Substitutions in a nanobody modeled against a RinA family regulator

The target is a phage transcriptional regulator of the RinA family from Methylomusa anaerophila.

Target sequence: MAVCIKKHRLSKNTFKYVEQEIRQYKNNLKELSRLKNDIILETPEKQEGRSNSVGNSTASKAVKISMDRKIIELEKIQKAIEKTYHRLCHDKQSIMEEYWQSRYTTAGLAYKLGVDERTIRRWKQYIVYSVAAELNYL

Starting nanobody, numbered sequentially along the chain: EVQLQESGGGLVQAGGSLRLSCAASGSISSDDIPGWYRQAPGKQREVVAVIYDDGDTKYVDSVKGRFTISRDNAKNTVYLQMNSLKPEDTAVYYCNVEIISFPIYDEWGKGTLVTVSS

Co-folded model of the target and the binder:
Amino acid sequence: MAVCIKKHRLSKNTFKYVEQEIRQYKNNLKELSRLKNDIILETPEKQEGRSNSVGNSTASKAVKISMDRKIIELEKIQKAIEKTYHRLCHDKQSIMEEYWQSRYTTAGLAYKLGVDERTIRRWKQYIVYSVAAELNYL
Amino acid sequence: EVQLQESGGGLVQAGGSLRLSCAASGSISSDDIPGWYRQAPGKQREVVAVIYDDGDTKYVDSVKGRFTISRDNAKNTVYLQMNSLKPEDTAVYYCNVEIISFPIYDEWGKGTLVTVSS
Repeated sequence: MAVCIKKHRLSKNTFKYVEQEIRQYKNNLKELSRLKNDIILETPEKQEGRSNSVGNSTASKAVKISMDRKIIELEKIQKAIEKTYHRLCHDKQSIMEEYWQSRYTTAGLAYKLGVDERTIRRWKQYIVYSVAAELNYL
Repeated sequence: EVQLQESGGGLVQAGGSLRLSCAASGSISSDDIPGWYRQAPGKQREVVAVIYDDGDTKYVDSVKGRFTISRDNAKNTVYLQMNSLKPEDTAVYYCNVEIISFPIYDEWGKGTLVTVSS
């Protein structure tokens, strides 16, 4: 059977990158929406010539979206974050919702959840490593 | 849970105007992305207009200059002002809101019929 990753640590730079992507989750979702809508709502090619663009424009736009490198990258990150979120207990979900949305300090969230700050820091590390694993950085 | 209800559809002559409203039962955050979609008989649903958190708007080419999307945060309502209506605008119009949350999801209204006669 395949087993989970052993003995691997994230570099400080990779840890900070993954943490930043979690913090930017909502902004990344907004960017994804704009990127897809920009493709969907782009003006059709000029009608001169023999182009039959009307019949294929919806399928062509779906292909453009699926092949867009920035959309692919953002969707990969989105899916990793969401997959991790859905596997977490409610307390760890609160870290994703509250802490990284800049509503609470570590101390504030520890007080709200009735745990010490060391517990919050360990939960943050667990979450970052879980997202990194989904992104294949471990 | 947010529920969306459209109103303002109906029968109108070409060249006329209608204002569609979409009332939300719950709060819509400034981060959320409202939009209007339409589906004509025998066609796929298409995006008509979208409004973003910074107030930027986007429209399908066929309605540019004629339709205006707006929102009223105090009333928790999204609008579509439709001017200079044409028979090809005949469709069921749907309100949609992309709820920017963990995770992202869409809420859809049930639709309102707009018929434009020549």

All structures here are computed, and every effect on binding is a prediction drawn from them rather than a measurement.

The first trial changes F to M at position 102 of the binder, in CDR3, and is predicted to leave it a far weaker binder. The phenylalanine rests against the target's Y25, I81, Y85 and M96, a largely hydrophobic patch. Methionine reaches Q101 but loses I81, and the backbone of binder I104 loses its hydrogen bond to target Y25, although binder V50 gains contact with N37. The flexible side chain may steady this loop less well than the ring. The starting design is kept.

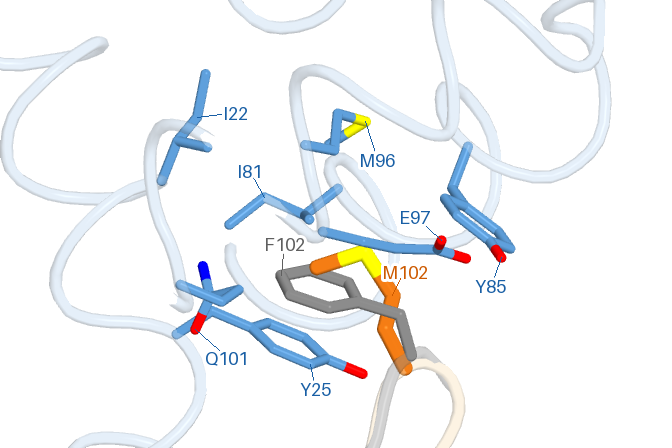
F to M at position 102 near target Y25, I81, Y85 and M96, with the old side chain gray, the new one orange and target residues blue. Dashes in these pictures mark polar contacts in a single prediction; only those that persist from model to model count as bonds in the text.

The second trial changes D to Y at position 56, in CDR2, and the variant's affinity is estimated to be higher than that of the starting design. A salt bridge with target R34 gives way to packing against the same arginine. Nearby, binder Y52 settles against target S33 and hydrogen bonds to its backbone, while binder K58 meets target L41. With binder D54 also pairing with R34, an aspartate at 56 may be more burden than help. Y56 is carried forward.

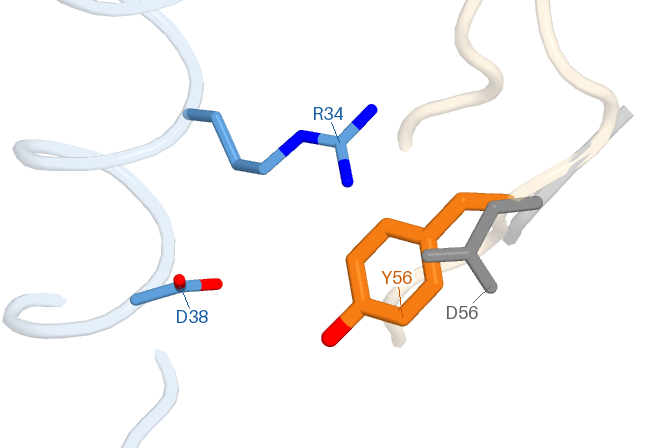
D to Y at position 56, with target R34 and D38.

The third trial makes F to M at position 102 again, now alongside Y56, and the modeling suggests that it greatly diminishes binding. The phenylalanine had lain against target Y25, I81, Y85, M96, E97 and Q101. With methionine, no reliable placement of the binder emerges, so there are no new contacts to interpret. F102 stays.

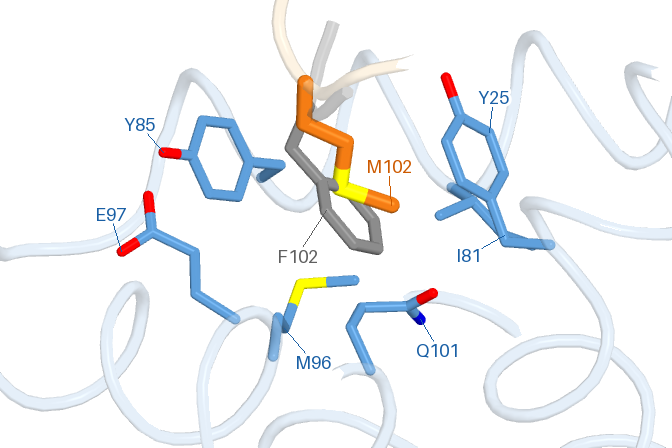
F to M at position 102, with target Y25, I81, Y85, M96, E97 and Q101.

In the fourth trial, I to R at position 104, in CDR3, presumably makes the binder superior to the best design so far. Arginine preserves the packing on target L29, as its long aliphatic stem allows, and the backbone hydrogen bond to target Y25, absent since Y56 was introduced, returns. Framework residue V47 also meets target I40. No salt bridge appears, so the benefit may lie in how the loop sits. R104 joins Y56.

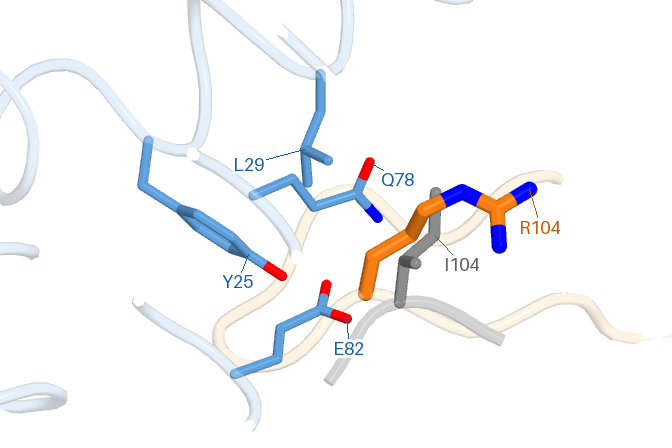
I to R at position 104, with target Y25, L29, Q78 and E82.

With Y to H at position 56, the fifth trial, the binder is expected to grip the target about as well as before. The smaller ring only grazes target R34, where tyrosine packed against it. This suggests that the packing itself contributes little. Y56 is retained.

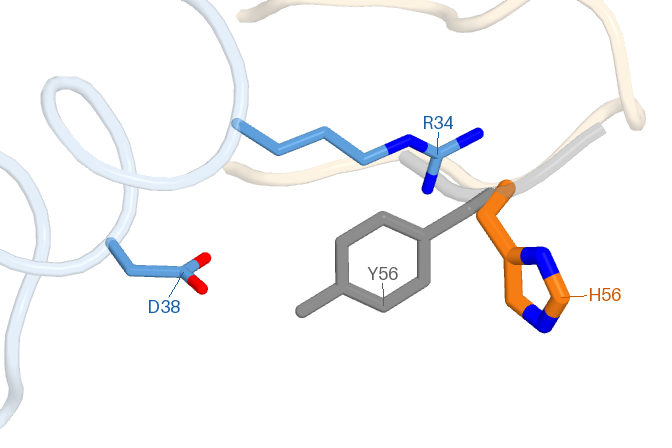
Y to H at position 56, with target R34 and D38.

The sixth trial, Y in place of F at position 102, yields what is modeled as an equally good binder. The ring stays on target Y25, Y85 and M96 and now hydrogen bonds to Q101, but leaves I81. Binder P103 gains contact with target E82 and H86, and binder D53 with K30, while V47 parts from I40. The patch seems to accommodate a hydroxyl, with gains and losses roughly canceling, and the substitution is not adopted.

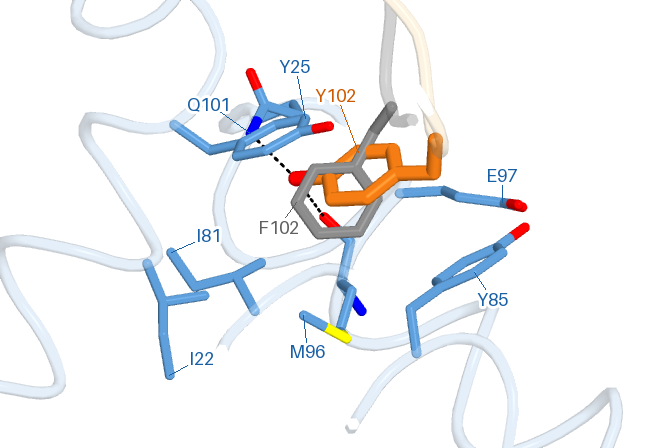
F to Y at position 102, with target Y25, I81, Y85, M96 and Q101.

The seventh trial changes D to Q at position 54, in CDR2, and the estimated affinity is close to that of the best design so far. The salt bridge with target R34 disappears, and the neutral glutamine finds no lasting partner. The ion pair may be worth little because water competes for both charges. D54 remains.

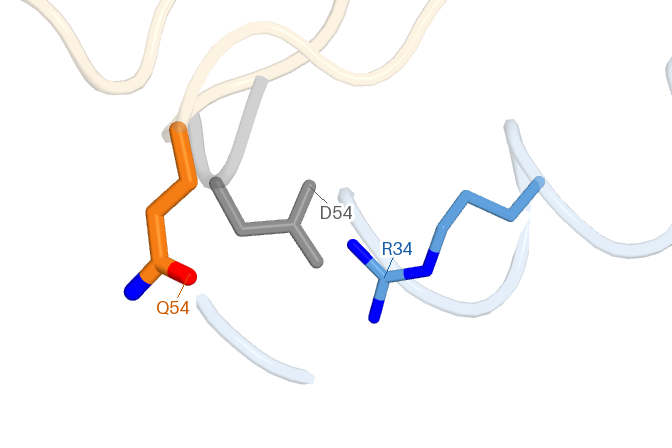
D to Q at position 54, with target R34.

According to the model, the eighth trial, Y to T at position 56, likely has no real effect on binding. The short threonine scarcely reaches target R34, and framework K64 loses a hydrogen bond to target T43. Since not even a ring is needed here, the earlier gain may owe more to removing aspartate than to adding tyrosine. The design is unchanged.

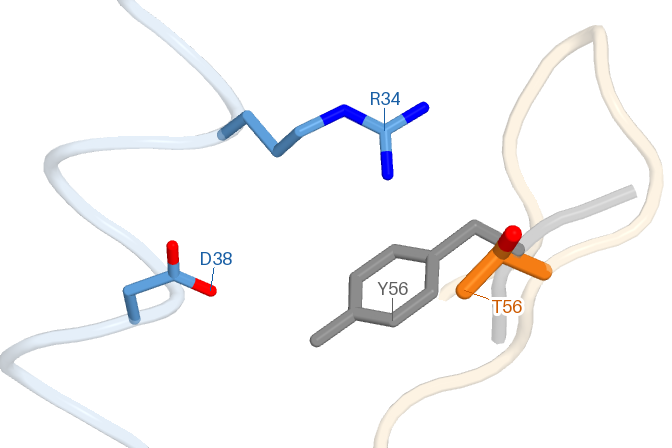
Y to T at position 56, with target R34 and D38.

In the ninth trial, D to S at position 31, in CDR1, presumably puts the binder on par with the best design so far. Aspartate packs against target K30 and forms a salt bridge with it, whereas serine merely brushes it. Elsewhere, binder F102 picks up target E97. A small polar residue appears sufficient here, but offers no advantage, and D31 is kept.

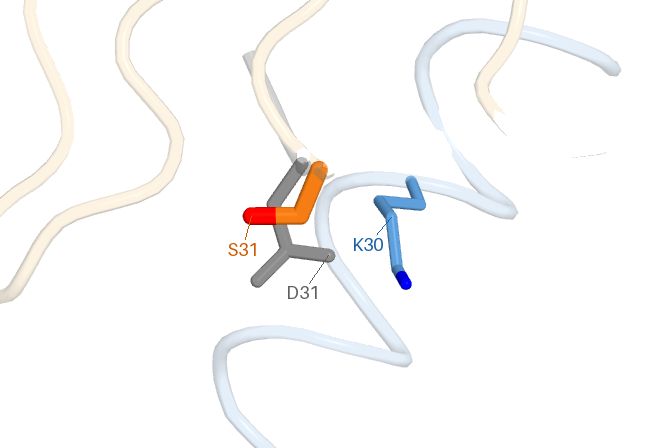
D to S at position 31, with target K30.

With Y to F at position 52, in CDR2, the binder of the tenth trial is predicted to hold the target about equally well. Removing the hydroxyl eliminates the hydrogen bonds to target N37 and the backbone of S33, while the ring still lies on S33 and R34. Those bonds may do little more than replace bonds to water. Y52 stays.

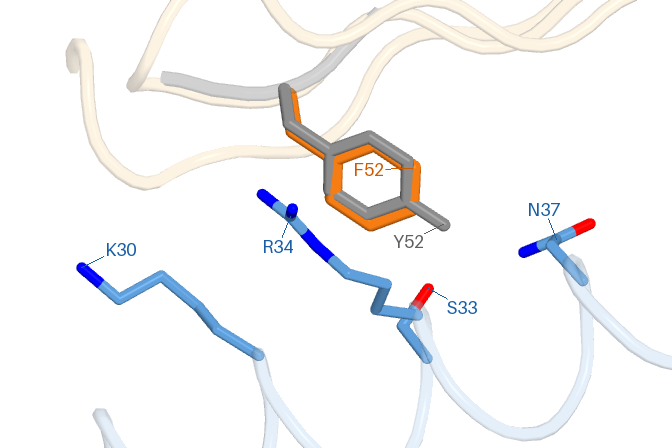
Y to F at position 52, with target K30, S33, R34 and N37.

The eleventh trial, Y to V at position 59, in CDR2, leaves a binder of much the same predicted strength. Either residue makes only glancing contact with target L41, although neighboring K58 now packs on target D38. Side chain size probably matters little so far toward the edge of the interface, and the substitution is set aside.

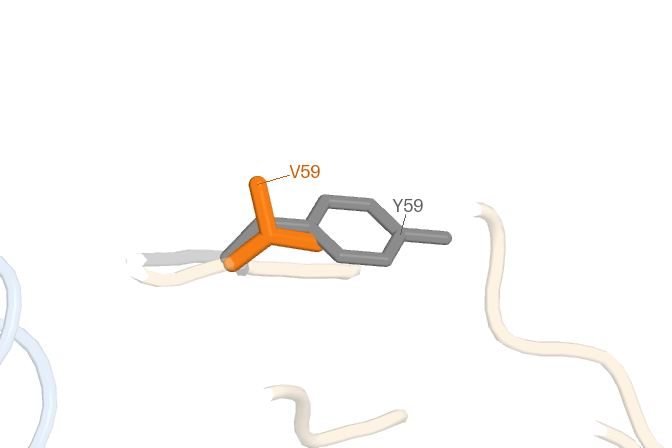
Y to V at position 59, with no target residue near enough to be drawn.

For the twelfth trial, R to Y at position 104, affinity is estimated to be near that of the best design so far. Tyrosine keeps both the packing on target L29 and the backbone hydrogen bond to Y25, and binder D53 gains packing on target K30. A positive charge therefore seems unnecessary. Arginine and tyrosine may both permit a backbone arrangement that the β-branched isoleucine holds less readily. R104 is retained.

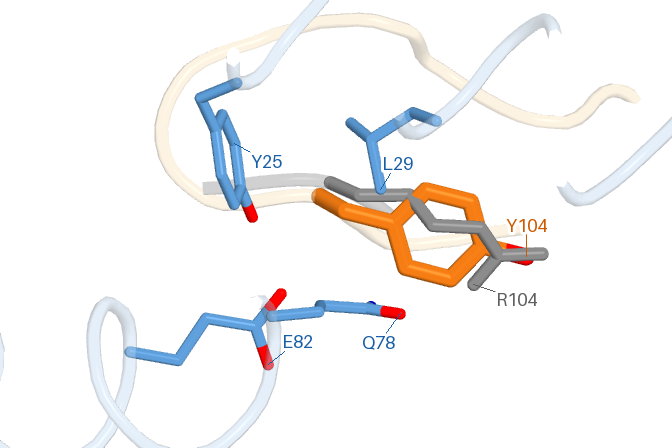
R to Y at position 104, with target Y25, L29, Q78 and E82.

The thirteenth trial changes S to T at position 101, in CDR3, and the model indicates that binding is likely unaffected. Like serine, threonine only skims target Y25, K26 and L29, so its extra methyl group apparently finds nothing to fill. Binder F102 adds contact with target E97 to no evident benefit, and S101 remains.

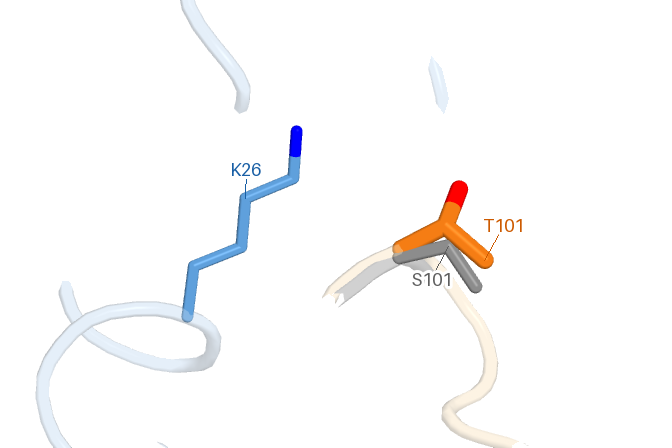
S to T at position 101, with target K26.

In the fourteenth trial, D to L at position 31 presumably makes the binder inferior to the best design so far. The packing and salt bridge with target K30 vanish, and leucine makes no consistent contact in their place. Serine gave up the same salt bridge harmlessly, so the penalty more plausibly comes from placing a larger, nonpolar side chain at a polar site. D31 stays.

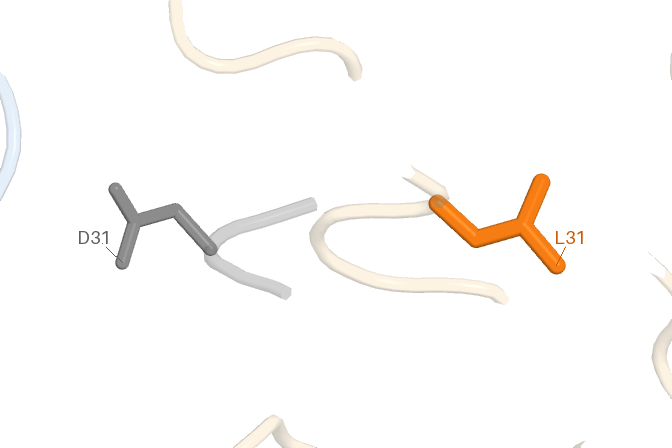
D to L at position 31, with the old binder laid onto the new pose and no target residue close enough to be drawn.

The fifteenth trial returns to F to M at position 102, now with both Y56 and R104, and this binder is predicted to grip the target better. Methionine keeps the ring's contacts with target Y25, I81, Y85 and M96, and exchanges Q101 for E97. The only sequence difference from the third trial is R104 in place of I104. Perhaps a flexible side chain can mold itself to the patch once the neighboring backbone is secured to Y25, though the contacts alone do not establish this. M102 is carried forward.

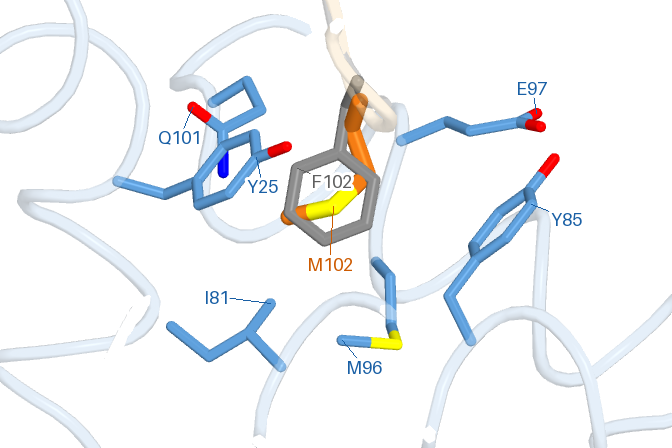
F to M at position 102, with target Y25, I81, Y85, M96, E97 and Q101.

The sixteenth trial, Y to R at position 56, produces a binder computed to be just as good. Packing on target R34 is replaced by a close approach of like charges, and binder Y52 loses its packing and hydrogen bond at target S33. Binder D53, however, forms a salt bridge with R34, which may offset the repulsion. Y56 is kept.

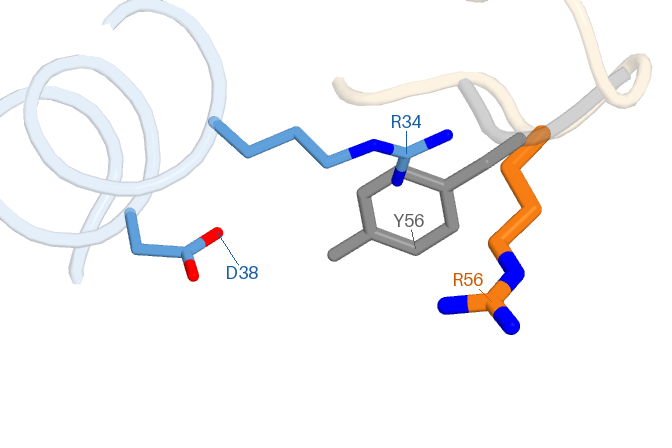
Y to R at position 56, with target R34 and D38.

The seventeenth trial changes V to I at position 50, in CDR2, and the estimated affinity is again similar to that of the best design so far. The longer isoleucine packs on target N37, which valine hardly reached, but binder Y52 loses its packing and hydrogen bond at target S33. The added bulk appears to trade one contact for another, and V50 stays.

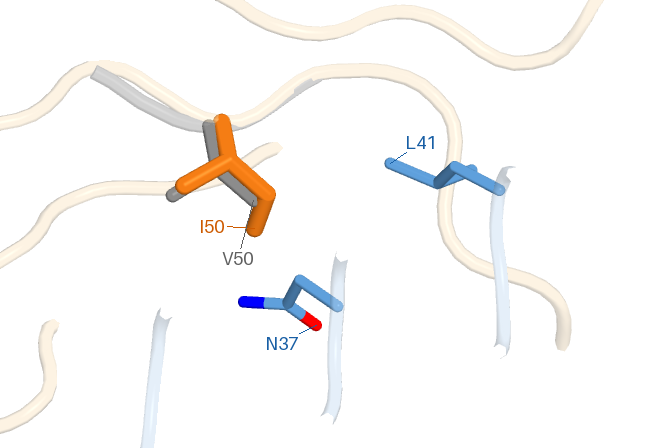
V to I at position 50, with target N37 and L41.

The best design overall is that of the fifteenth trial, combining D to Y at position 56, I to R at position 104 and F to M at position 102. It is predicted to bind far better than the starting nanobody, and its interface is modeled with confidence.

Final sequence: EVQLQESGGGLVQAGGSLRLSCAASGSISSDDIPGWYRQAPGKQREVVAVIYDDGYTKYVDSVKGRFTISRDNAKNTVYLQMNSLKPEDTAVYYCNVEIISMPRYDEWGKGTLVTVSS

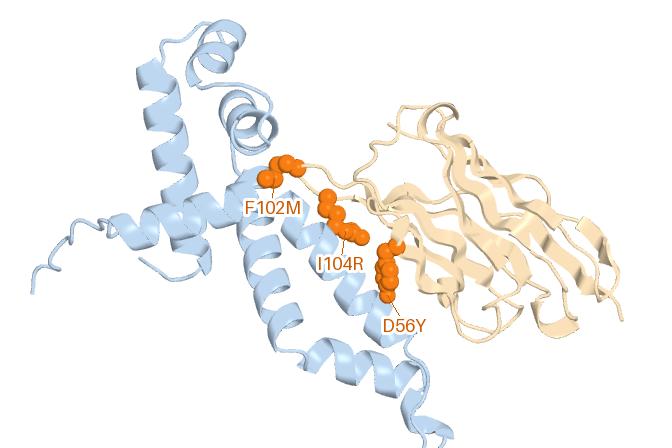
The whole final complex, with the target pale blue, the binder pale orange and the side chains that differ from the start as orange spheres.

The predictions favor a binder whose CDR3 is firmly seated on the target's helices. Binder position 102 should place a large, mostly nonpolar side chain on target Y25, I81, Y85 and M96. Phenylalanine and tyrosine serve comparably, and methionine does best in the presence of R104 but very poorly beside I104. Position 104 should cover target L29 and keep its backbone bonded to Y25, with arginine or tyrosine preferred to isoleucine.

Along target K30, S33, R34 and N37, the predictions are more permissive. Either tyrosine or phenylalanine suits binder position 52, and position 56 accepts tyrosine, histidine, threonine or arginine, with aspartate the residue to avoid. The salt bridges from binder D31 and D54 each appear dispensable, but position 31 is best kept small and polar, and leucine there is disfavored. The remaining modeled contacts were not tested by substitution: binder I33, D53, E98 and I100 along the stretch from target K26 to S33, P103 on Y85, and V47, K58, V60, D61 and K64 from D38 to T43. They are best preserved, with most attention given to choosing positions 102 and 104 together.